Substitutions in a minibinder against Mesorhizobium ADP-ribose pyrophosphatase

The target was ADP-ribose pyrophosphatase from Mesorhizobium.

Target sequence: MTQPESLASECQARLWCVALITDNQNRILLTRRGKGADAARWGLPSGSVGRMEPAVLAIVRVLHQTLGLLIWPHRIVAVSDEIDQVTDVSRFSVIYSATIVSGEPKIFDTMAMCEFGWFKRSALPTLLTAATIDAIESRNCILADAQSRTENGGQ

Starting binder: NSEEEIIEAQRRARAIIREAKAKGIPKEELVKRVVEVIKALPKEKRPVRIVQIIHIYEEVFGEPGLDFKELKRLAQ

The predicted pose of the binder on its target:
């Protein structure tokens, strides 16, 4: 006799917030994890949303805590449903476009994050987090489609 | 505990701003009230709260109306 309902009730999705930050050269800010199963992967800056905390307010807090940046979140540009079977984790990520108000990226916890960089969309690292892939592919498709219509004028 | 403090501070700021819209409180008085919320935080956390307050204001009022540099100056 199995108890699949008991196992399902113990699984709990977490809400994460993610920032797609672009500079005036249209490069995006990525960070690389220092340890863990994804230590080689690059990803958009992110963190967990607190209980009863609006995600748009959480991302401002997260970017300041982890990178020392003060950002303006603009709008949701993507969502990502991440499942990591190695860690048995399931989470939803809300991805905001954002710009920097002040500060420059600084790493405070090298165990959690070992480096950061600004990357052109045409020269991204090959190993990216799922949320980063979802954000970049969704935004690129939307922007490319809009630009194609405008630039070609009918073709 | 820290999560409760984050939630309470955000709720207080939202309540102040929503009340100001509902009762037609002049912007100068609204600014004084949100400045007191900002001052309750250590200086290093104030910039984050200022951005959050401005975002809440725009959500509630549907338009810009608070300035980061002015709020930072008033909270010194």

All structures and outcomes described here were predicted by computation, and none was measured in an experiment.

The first variant was E3Y, in helix 1 of the binder, where E3 grazed target G50. The model suggested far lower affinity than for the starting design, which served as the reference. No reliable binding pose emerged. A bulky ring may have fitted poorly beside this target loop, though so faint an original contact explained little.

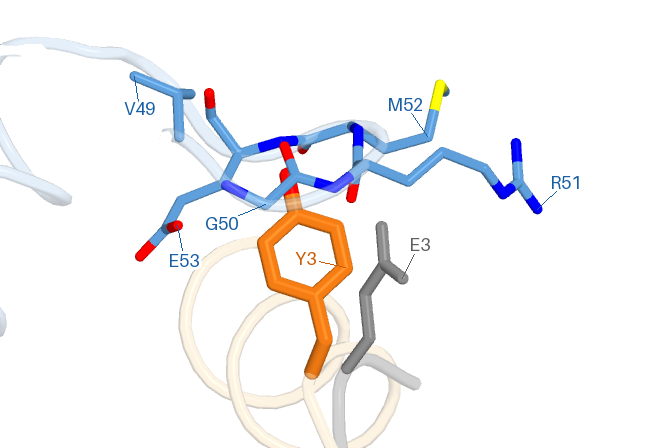
E3Y laid onto the reference pose near target G50, R51 and E53, with the old side chain gray, the new one orange and target residues blue. Dashes in these pictures mark polar contacts in a single prediction; only those that persist from model to model count as bonds in the text.

E44P changed a helix 3 residue that only brushed target H64. With it, the binder was expected to bind much less tightly, and its position on the target became uncertain. Proline restricts the backbone and lacks an amide hydrogen, so it may have distorted this part of the helix.

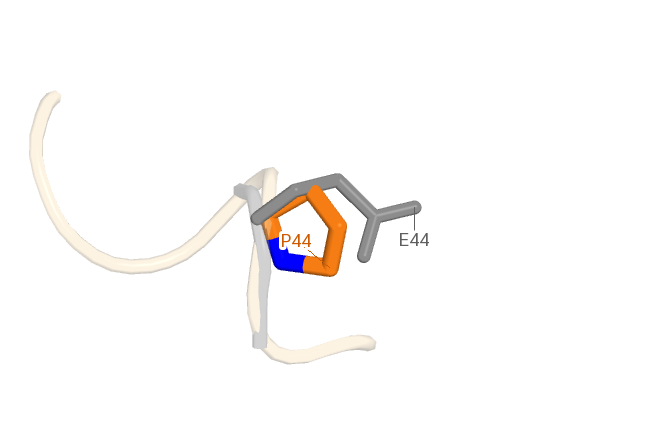
E44P laid onto the reference pose, with no target residue close enough to be drawn.

P47K replaced a helix 3 proline that rested against target L70. The predicted verdict was an equivalent binder, and the substitution was not kept. K47 also lay against L70, presumably using the hydrocarbon part of its side chain in place of the ring.

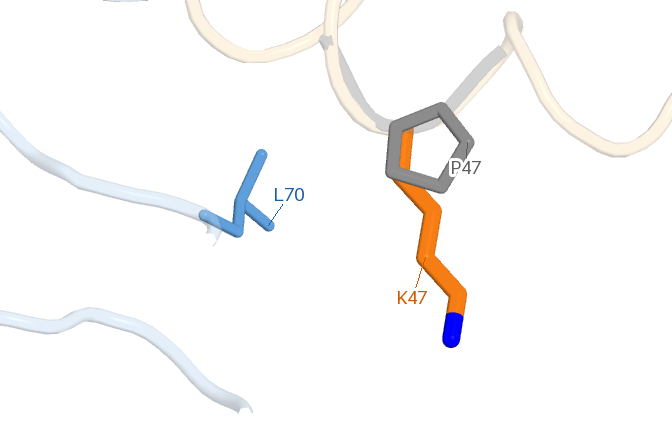
P47K beside target L70.

E44R and V51T were combined in helix 3. E44 skimmed target H64, while V51 sat against target V60, L70 and W72. The variant was predicted to perform far worse than the reference and had no dependable pose. Threonine resembles valine in shape but would bring a hydroxyl into a hydrophobic patch, a plausible cost that could not be separated from the charge reversal at 44.

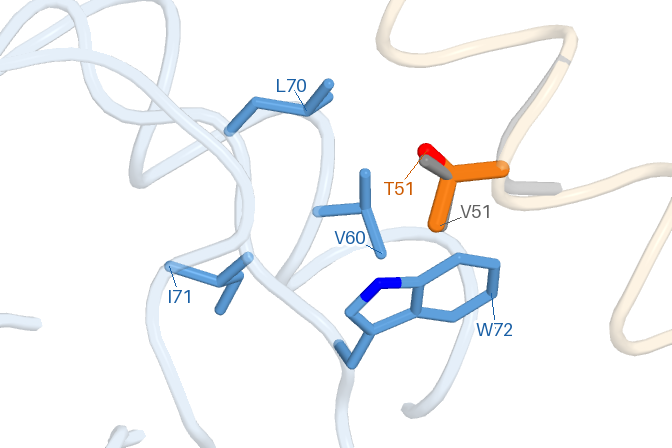
V51T laid onto the reference pose among target V60, L70, I71 and W72.

V48P and Q52F came next, also in helix 3. V48 lay against target V60 and H64, and Q52 touched target L57 and V60 while hydrogen bonding to the L57 backbone. The model suggested a large drop in affinity and could not place the binder with confidence. Proline may have disrupted the helix, and a phenylalanine side chain cannot make that hydrogen bond, so either could have been responsible.

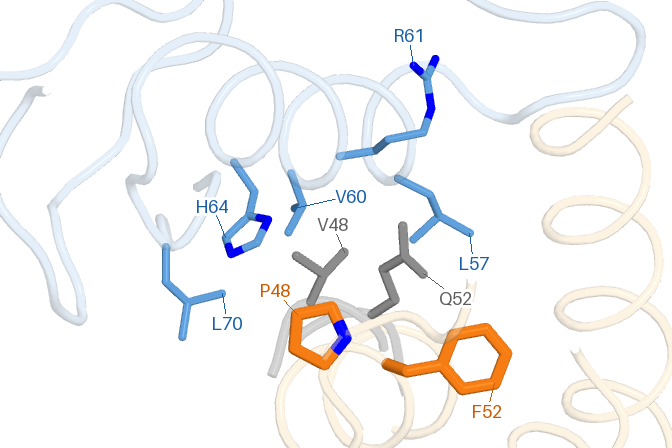
V48P and Q52F laid onto the reference pose near target L57, V60 and H64.

I6V in helix 1 was paired with E44S. The old residues made only glancing contacts, I6 with target R61 and E44 with target H64. This binder was expected to bind far less tightly, with no trustworthy pose. The contacts did not explain so large a loss, although all three variants that replaced E44 had fared badly.

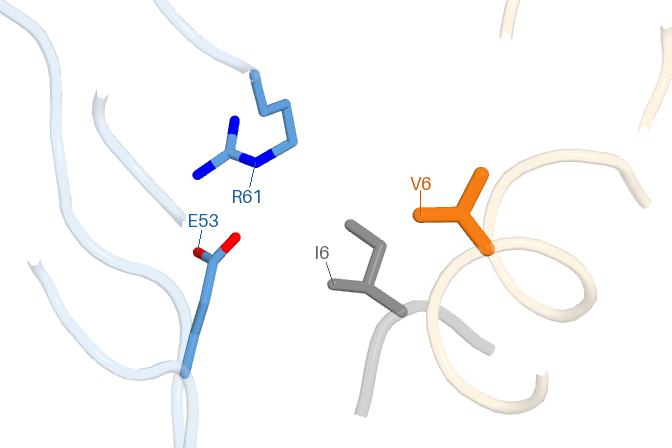
I6V laid onto the reference pose near target E53 and R61.

I6Q was combined with E36K. I6 brushed target R61, and E36, in helix 2, had no lasting contact with the target. The computed verdict was an improved binder, and this variant became the reference. Q6 grazed target Q65, K36 remained without a partner, and binder H55 gained a hydrogen bond to the backbone of target P73. Glutamine may have suited these polar surroundings better than isoleucine, but neither substitution was tested alone.

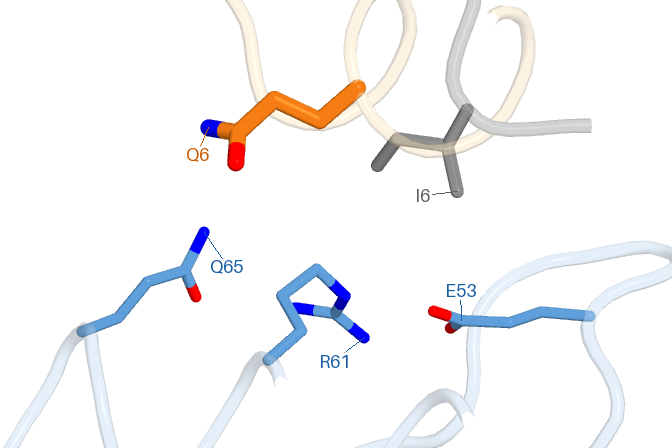
I6Q near target E53, R61 and Q65.

K45Y and F61Y changed two helix 3 residues of the binder, neither in steady contact with the target. The variant was predicted to outperform the reference and took its place. Y45 now lay against target H64, while binder Y61 still made no regular contact. A tyrosine ring offers histidine a broad surface, which made K45Y the likelier contributor, though the pairing left that unproven.

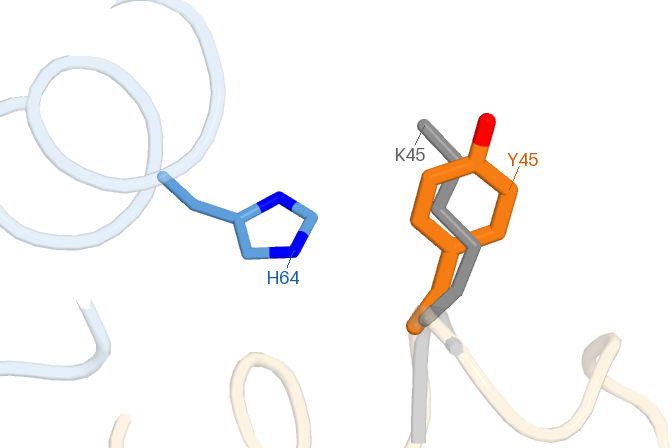
K45Y beside target H64.

E3I was tried with Y45E. In the new reference, E3 leaned on target R61 and formed a salt bridge with it, and Y45 touched target H64. The model suggested that affinity stayed about where it was, so the reference stood. I3 still touched R61, and binder Q6 joined it, but E45 lost H64 and binder R11 lost a hydrogen bond to the backbone of target R51. Neither the salt bridge nor the tyrosine contact appeared essential, perhaps because new packing compensated.

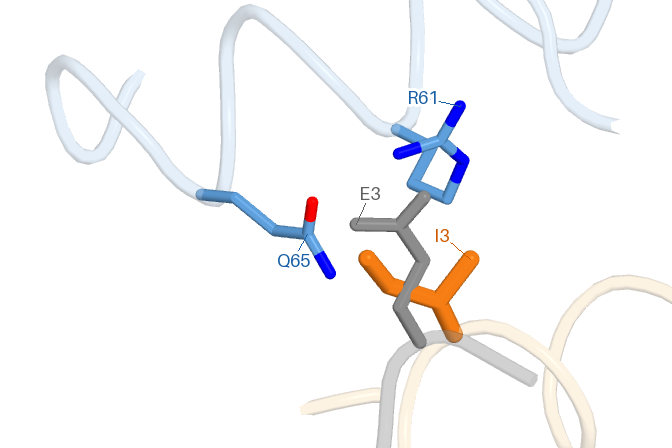
E3I near target R61 and Q65.

H55W enlarged a helix 3 residue whose steady contact in this reference was target V56. The binder was expected to bind about as tightly, and the substitution was not retained. W55 reached target V56, W72 and P73 and hydrogen bonded to the P73 backbone, as its ring NH allows. Binder R11 again lost its bond to target R51, which may have offset the added contacts.

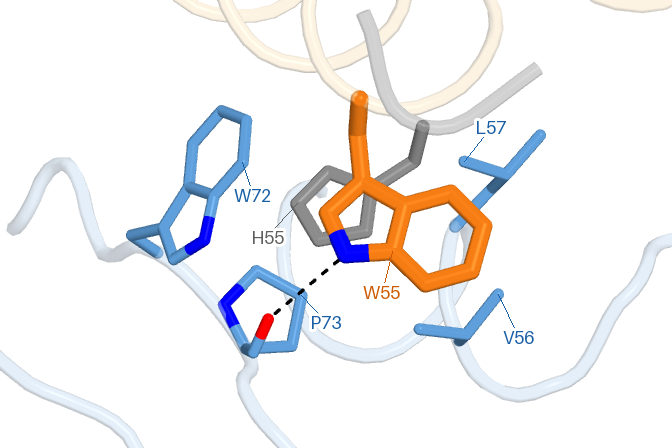
H55W among target V56, L57, W72 and P73.

E3D and Q52K altered the salt bridge to target R61 and the residue that held target L57 and V60, including the L57 backbone hydrogen bond. The predicted verdict was a severely impaired binder, lacking a credible pose. Aspartate kept the charge with less reach, while lysine brought a charge to a hydrophobic surface. Since E3 had proved replaceable in the Y45E variant, Q52K seemed the likelier cause.

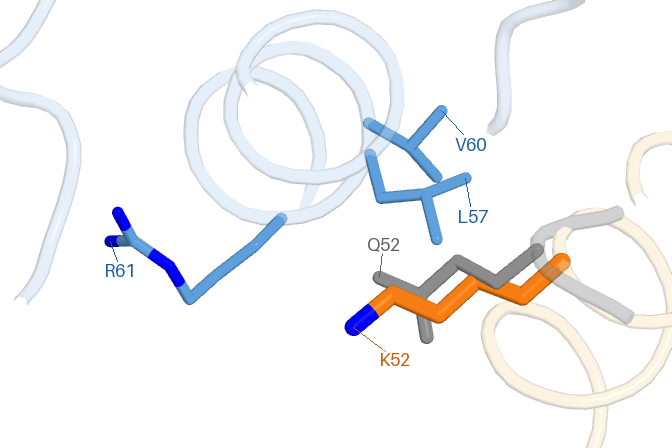
Q52K laid onto the reference pose near target L57, V60 and R61.

E3K was paired with F68W. E3 formed the salt bridge to target R61, and F68, in helix 4, rested on target L70 and V101. The variant was predicted to perform on par with the reference and was set aside. K3 sat near the like charges of target R14 and R61, but it touched R61 and hydrogen bonded to target S48. Binder Q6 also met R61, while W68 kept only L70. These gains and losses may have roughly cancelled.

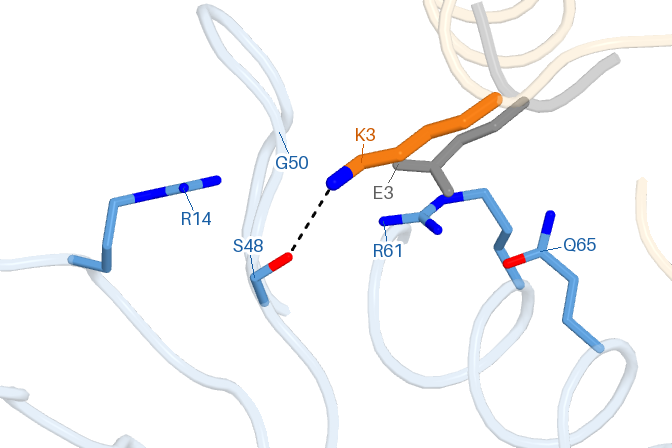
E3K near target R14, S48 and R61.

Q52W was tested alone, at the residue that touched target L57 and V60 and bonded to the L57 backbone. The model suggested far lower affinity. W52 preserved all of those contacts, but in helix 1, E3 lost its packing and salt bridge with target R61, and I7 lost target E53. The large ring may have shifted how helix 1 sat on the target, since losing the salt bridge had been tolerated in other variants.

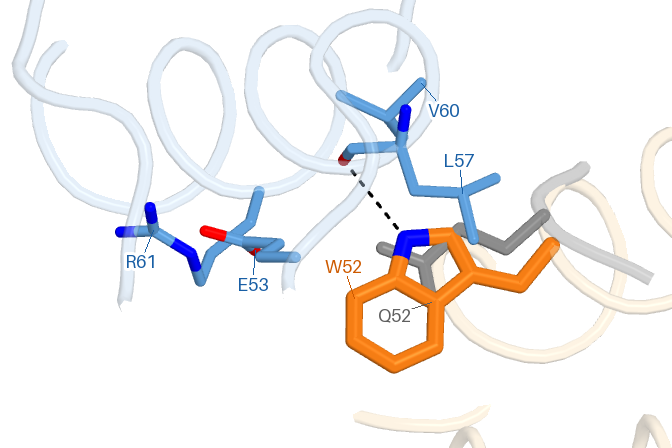
Q52W among target E53, L57, V60 and R61.

P47G removed the proline ring that lay against target L70. With it, the binder was expected to bind more tightly, and this variant became the reference. G47 only grazed L70, and binder R11 now sat near the like charge of target R51, so the contacts did not explain the gain. Lysine here had been neutral, suggesting that glycine's small size or flexibility mattered more than the mere loss of proline.

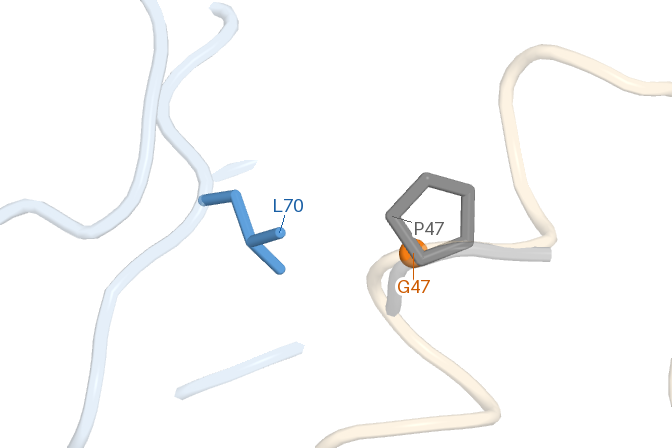
P47G beside target L70.

F68M replaced the helix 4 ring that rested on target L70 and V101. The computed verdict was an equivalent binder, leaving the reference unchanged. M68 kept V101 and traded L70 for target W72. As with tryptophan earlier, another hydrophobic side chain seemed able to find its own fit on this patch.

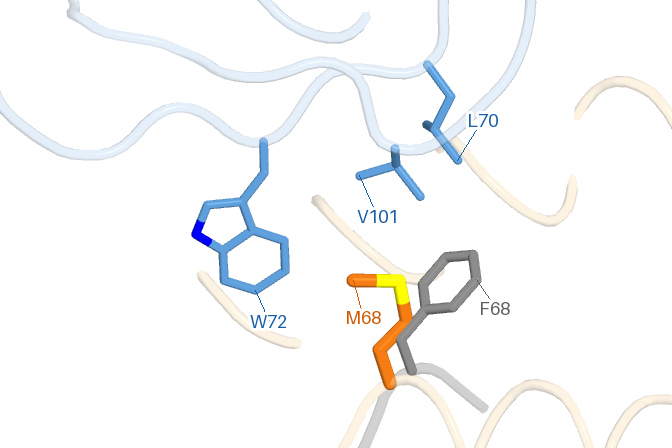
F68M near target L70, W72 and V101.

V51M and I54F enlarged two helix 3 residues. V51 touched target V60, L70 and W72, and I54 also lay against W72. The variant was predicted to perform far worse than the reference, and no convincing pose was found. Both new residues were hydrophobic, so crowding around W72 was a reasonable inference, though the blame could not be divided.

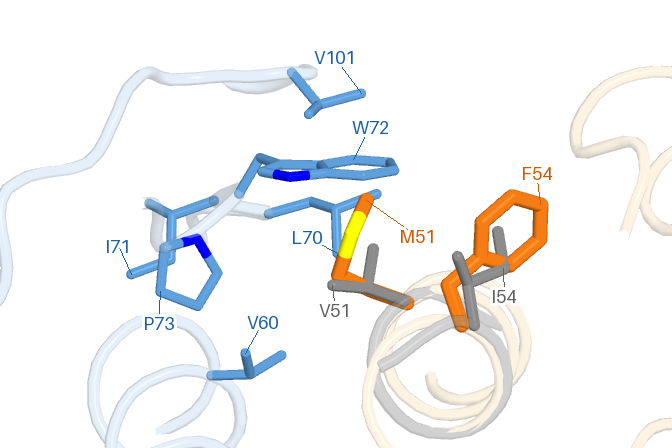
V51M and I54F laid onto the reference pose near target V60, L70 and W72.

I7L and Y45W were made together. I7, in helix 1, contacted target E53 and R61, and Y45 contacted target H64. The model suggested essentially unchanged affinity, and neither was kept. W45 spread across target R61, H64 and Q65, whereas L7 retained only E53 and binder E3 no longer packed against R61. Binder R11 also ceased to lie near the charge of target R51. The wider ring may have made up for the lost helix 1 packing.

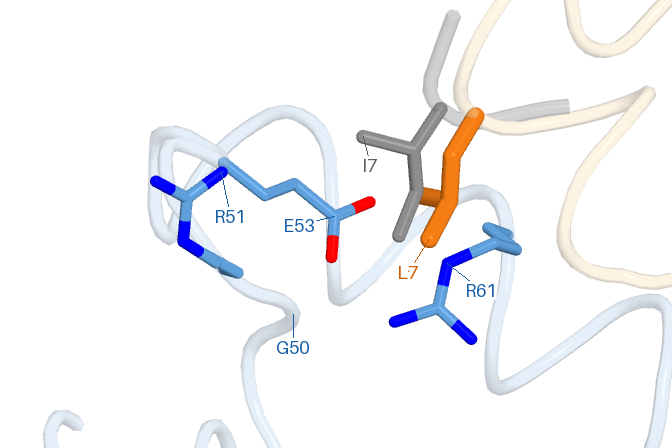
I7L near target R51, E53 and R61.

I7V was combined with R14N in helix 1. I7 touched target E53 and R61, and binder R14 brushed target P54 and L57. The binder was expected to bind much less tightly. V7 kept only E53, N14 had no stable contact, and the like-charge approach of binder R11 to target R51 disappeared. L7 had also lost R61 without a net penalty, so the difference may have lain in R14N, valine's smaller size or the absence of W45.

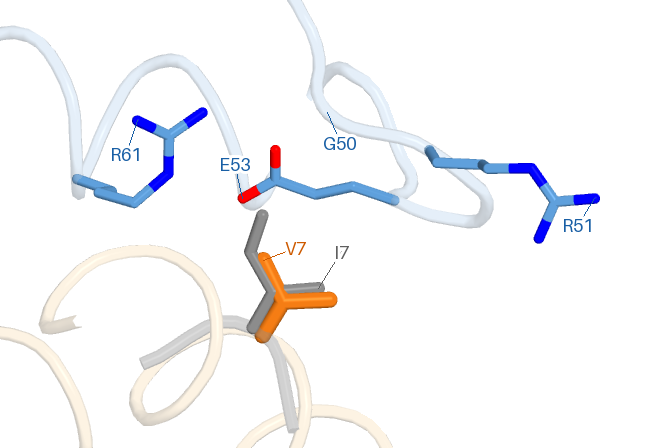
I7V near target R51, E53 and R61.

G47F and I56N both fell in helix 3, where G47 skimmed target L70 and I56 lay against target L57. The predicted verdict was a greatly impaired binder with no settled pose. Phenylalanine may have been too bulky at 47, although lysine had fitted, and asparagine would cover a leucine poorly. Neither effect was isolated.

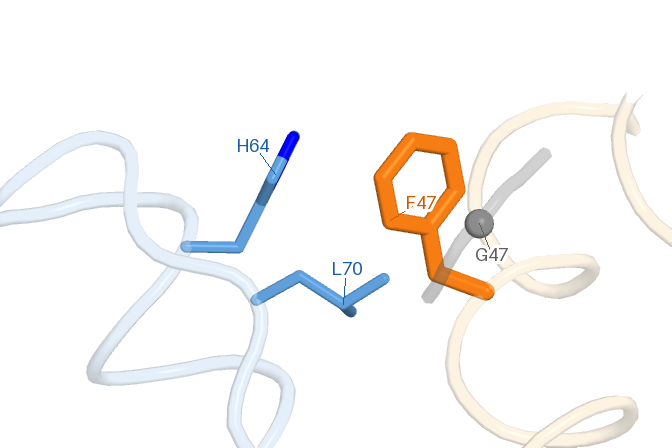
G47F laid onto the reference pose near target H64 and L70.

The best design overall was the P47G variant, which carried I6Q, E36K, K45Y, P47G and F61Y. It was predicted to bind far better than the starting design, with a confidently modelled interface.

Final binder: NSEEEQIEAQRRARAIIREAKAKGIPKEELVKRVVKVIKALPKEYRGVRIVQIIHIYEEVYGEPGLDFKELKRLAQ

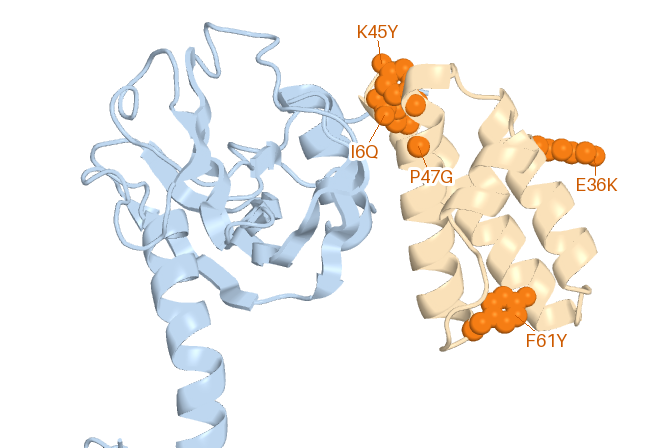
The final complex, with the target pale blue, the binder pale orange and side chains that differ from the start as orange spheres.

The predictions favored an interface built on helix 3, with compact hydrophobic residues V48, V51, I54 and I56 covering target L57, V60, H64, L70 and W72. Glutamine was preferred at 52, where it bonded to the target L57 backbone without excess bulk. At 55, histidine or tryptophan could meet target V56, W72 and P73 and bond to the P73 backbone. Glycine was favored at 47, and 68 accepted several large hydrophobic residues near target L70 and V101.

Around this core, the favored design placed Y45 and a backbone hydrogen bond from E44 against target H64, though 45 tolerated other residues. Helix 1 set E3, Q6 and I7 against target R61, with hydrogen bonds from Q10 to target E53 and from R11 to the target R51 backbone. The E3 salt bridge appeared optional.

The predictions argued against tyrosine at 3 in the starting design, proline at 44 and tryptophan at 52. On the weaker evidence of paired substitutions, they also discouraged other replacements of E44 or Q52, proline at 48, polar residues at 51 or 56, enlarging 51 and 54 together, and shortening binder I7 and R14 together.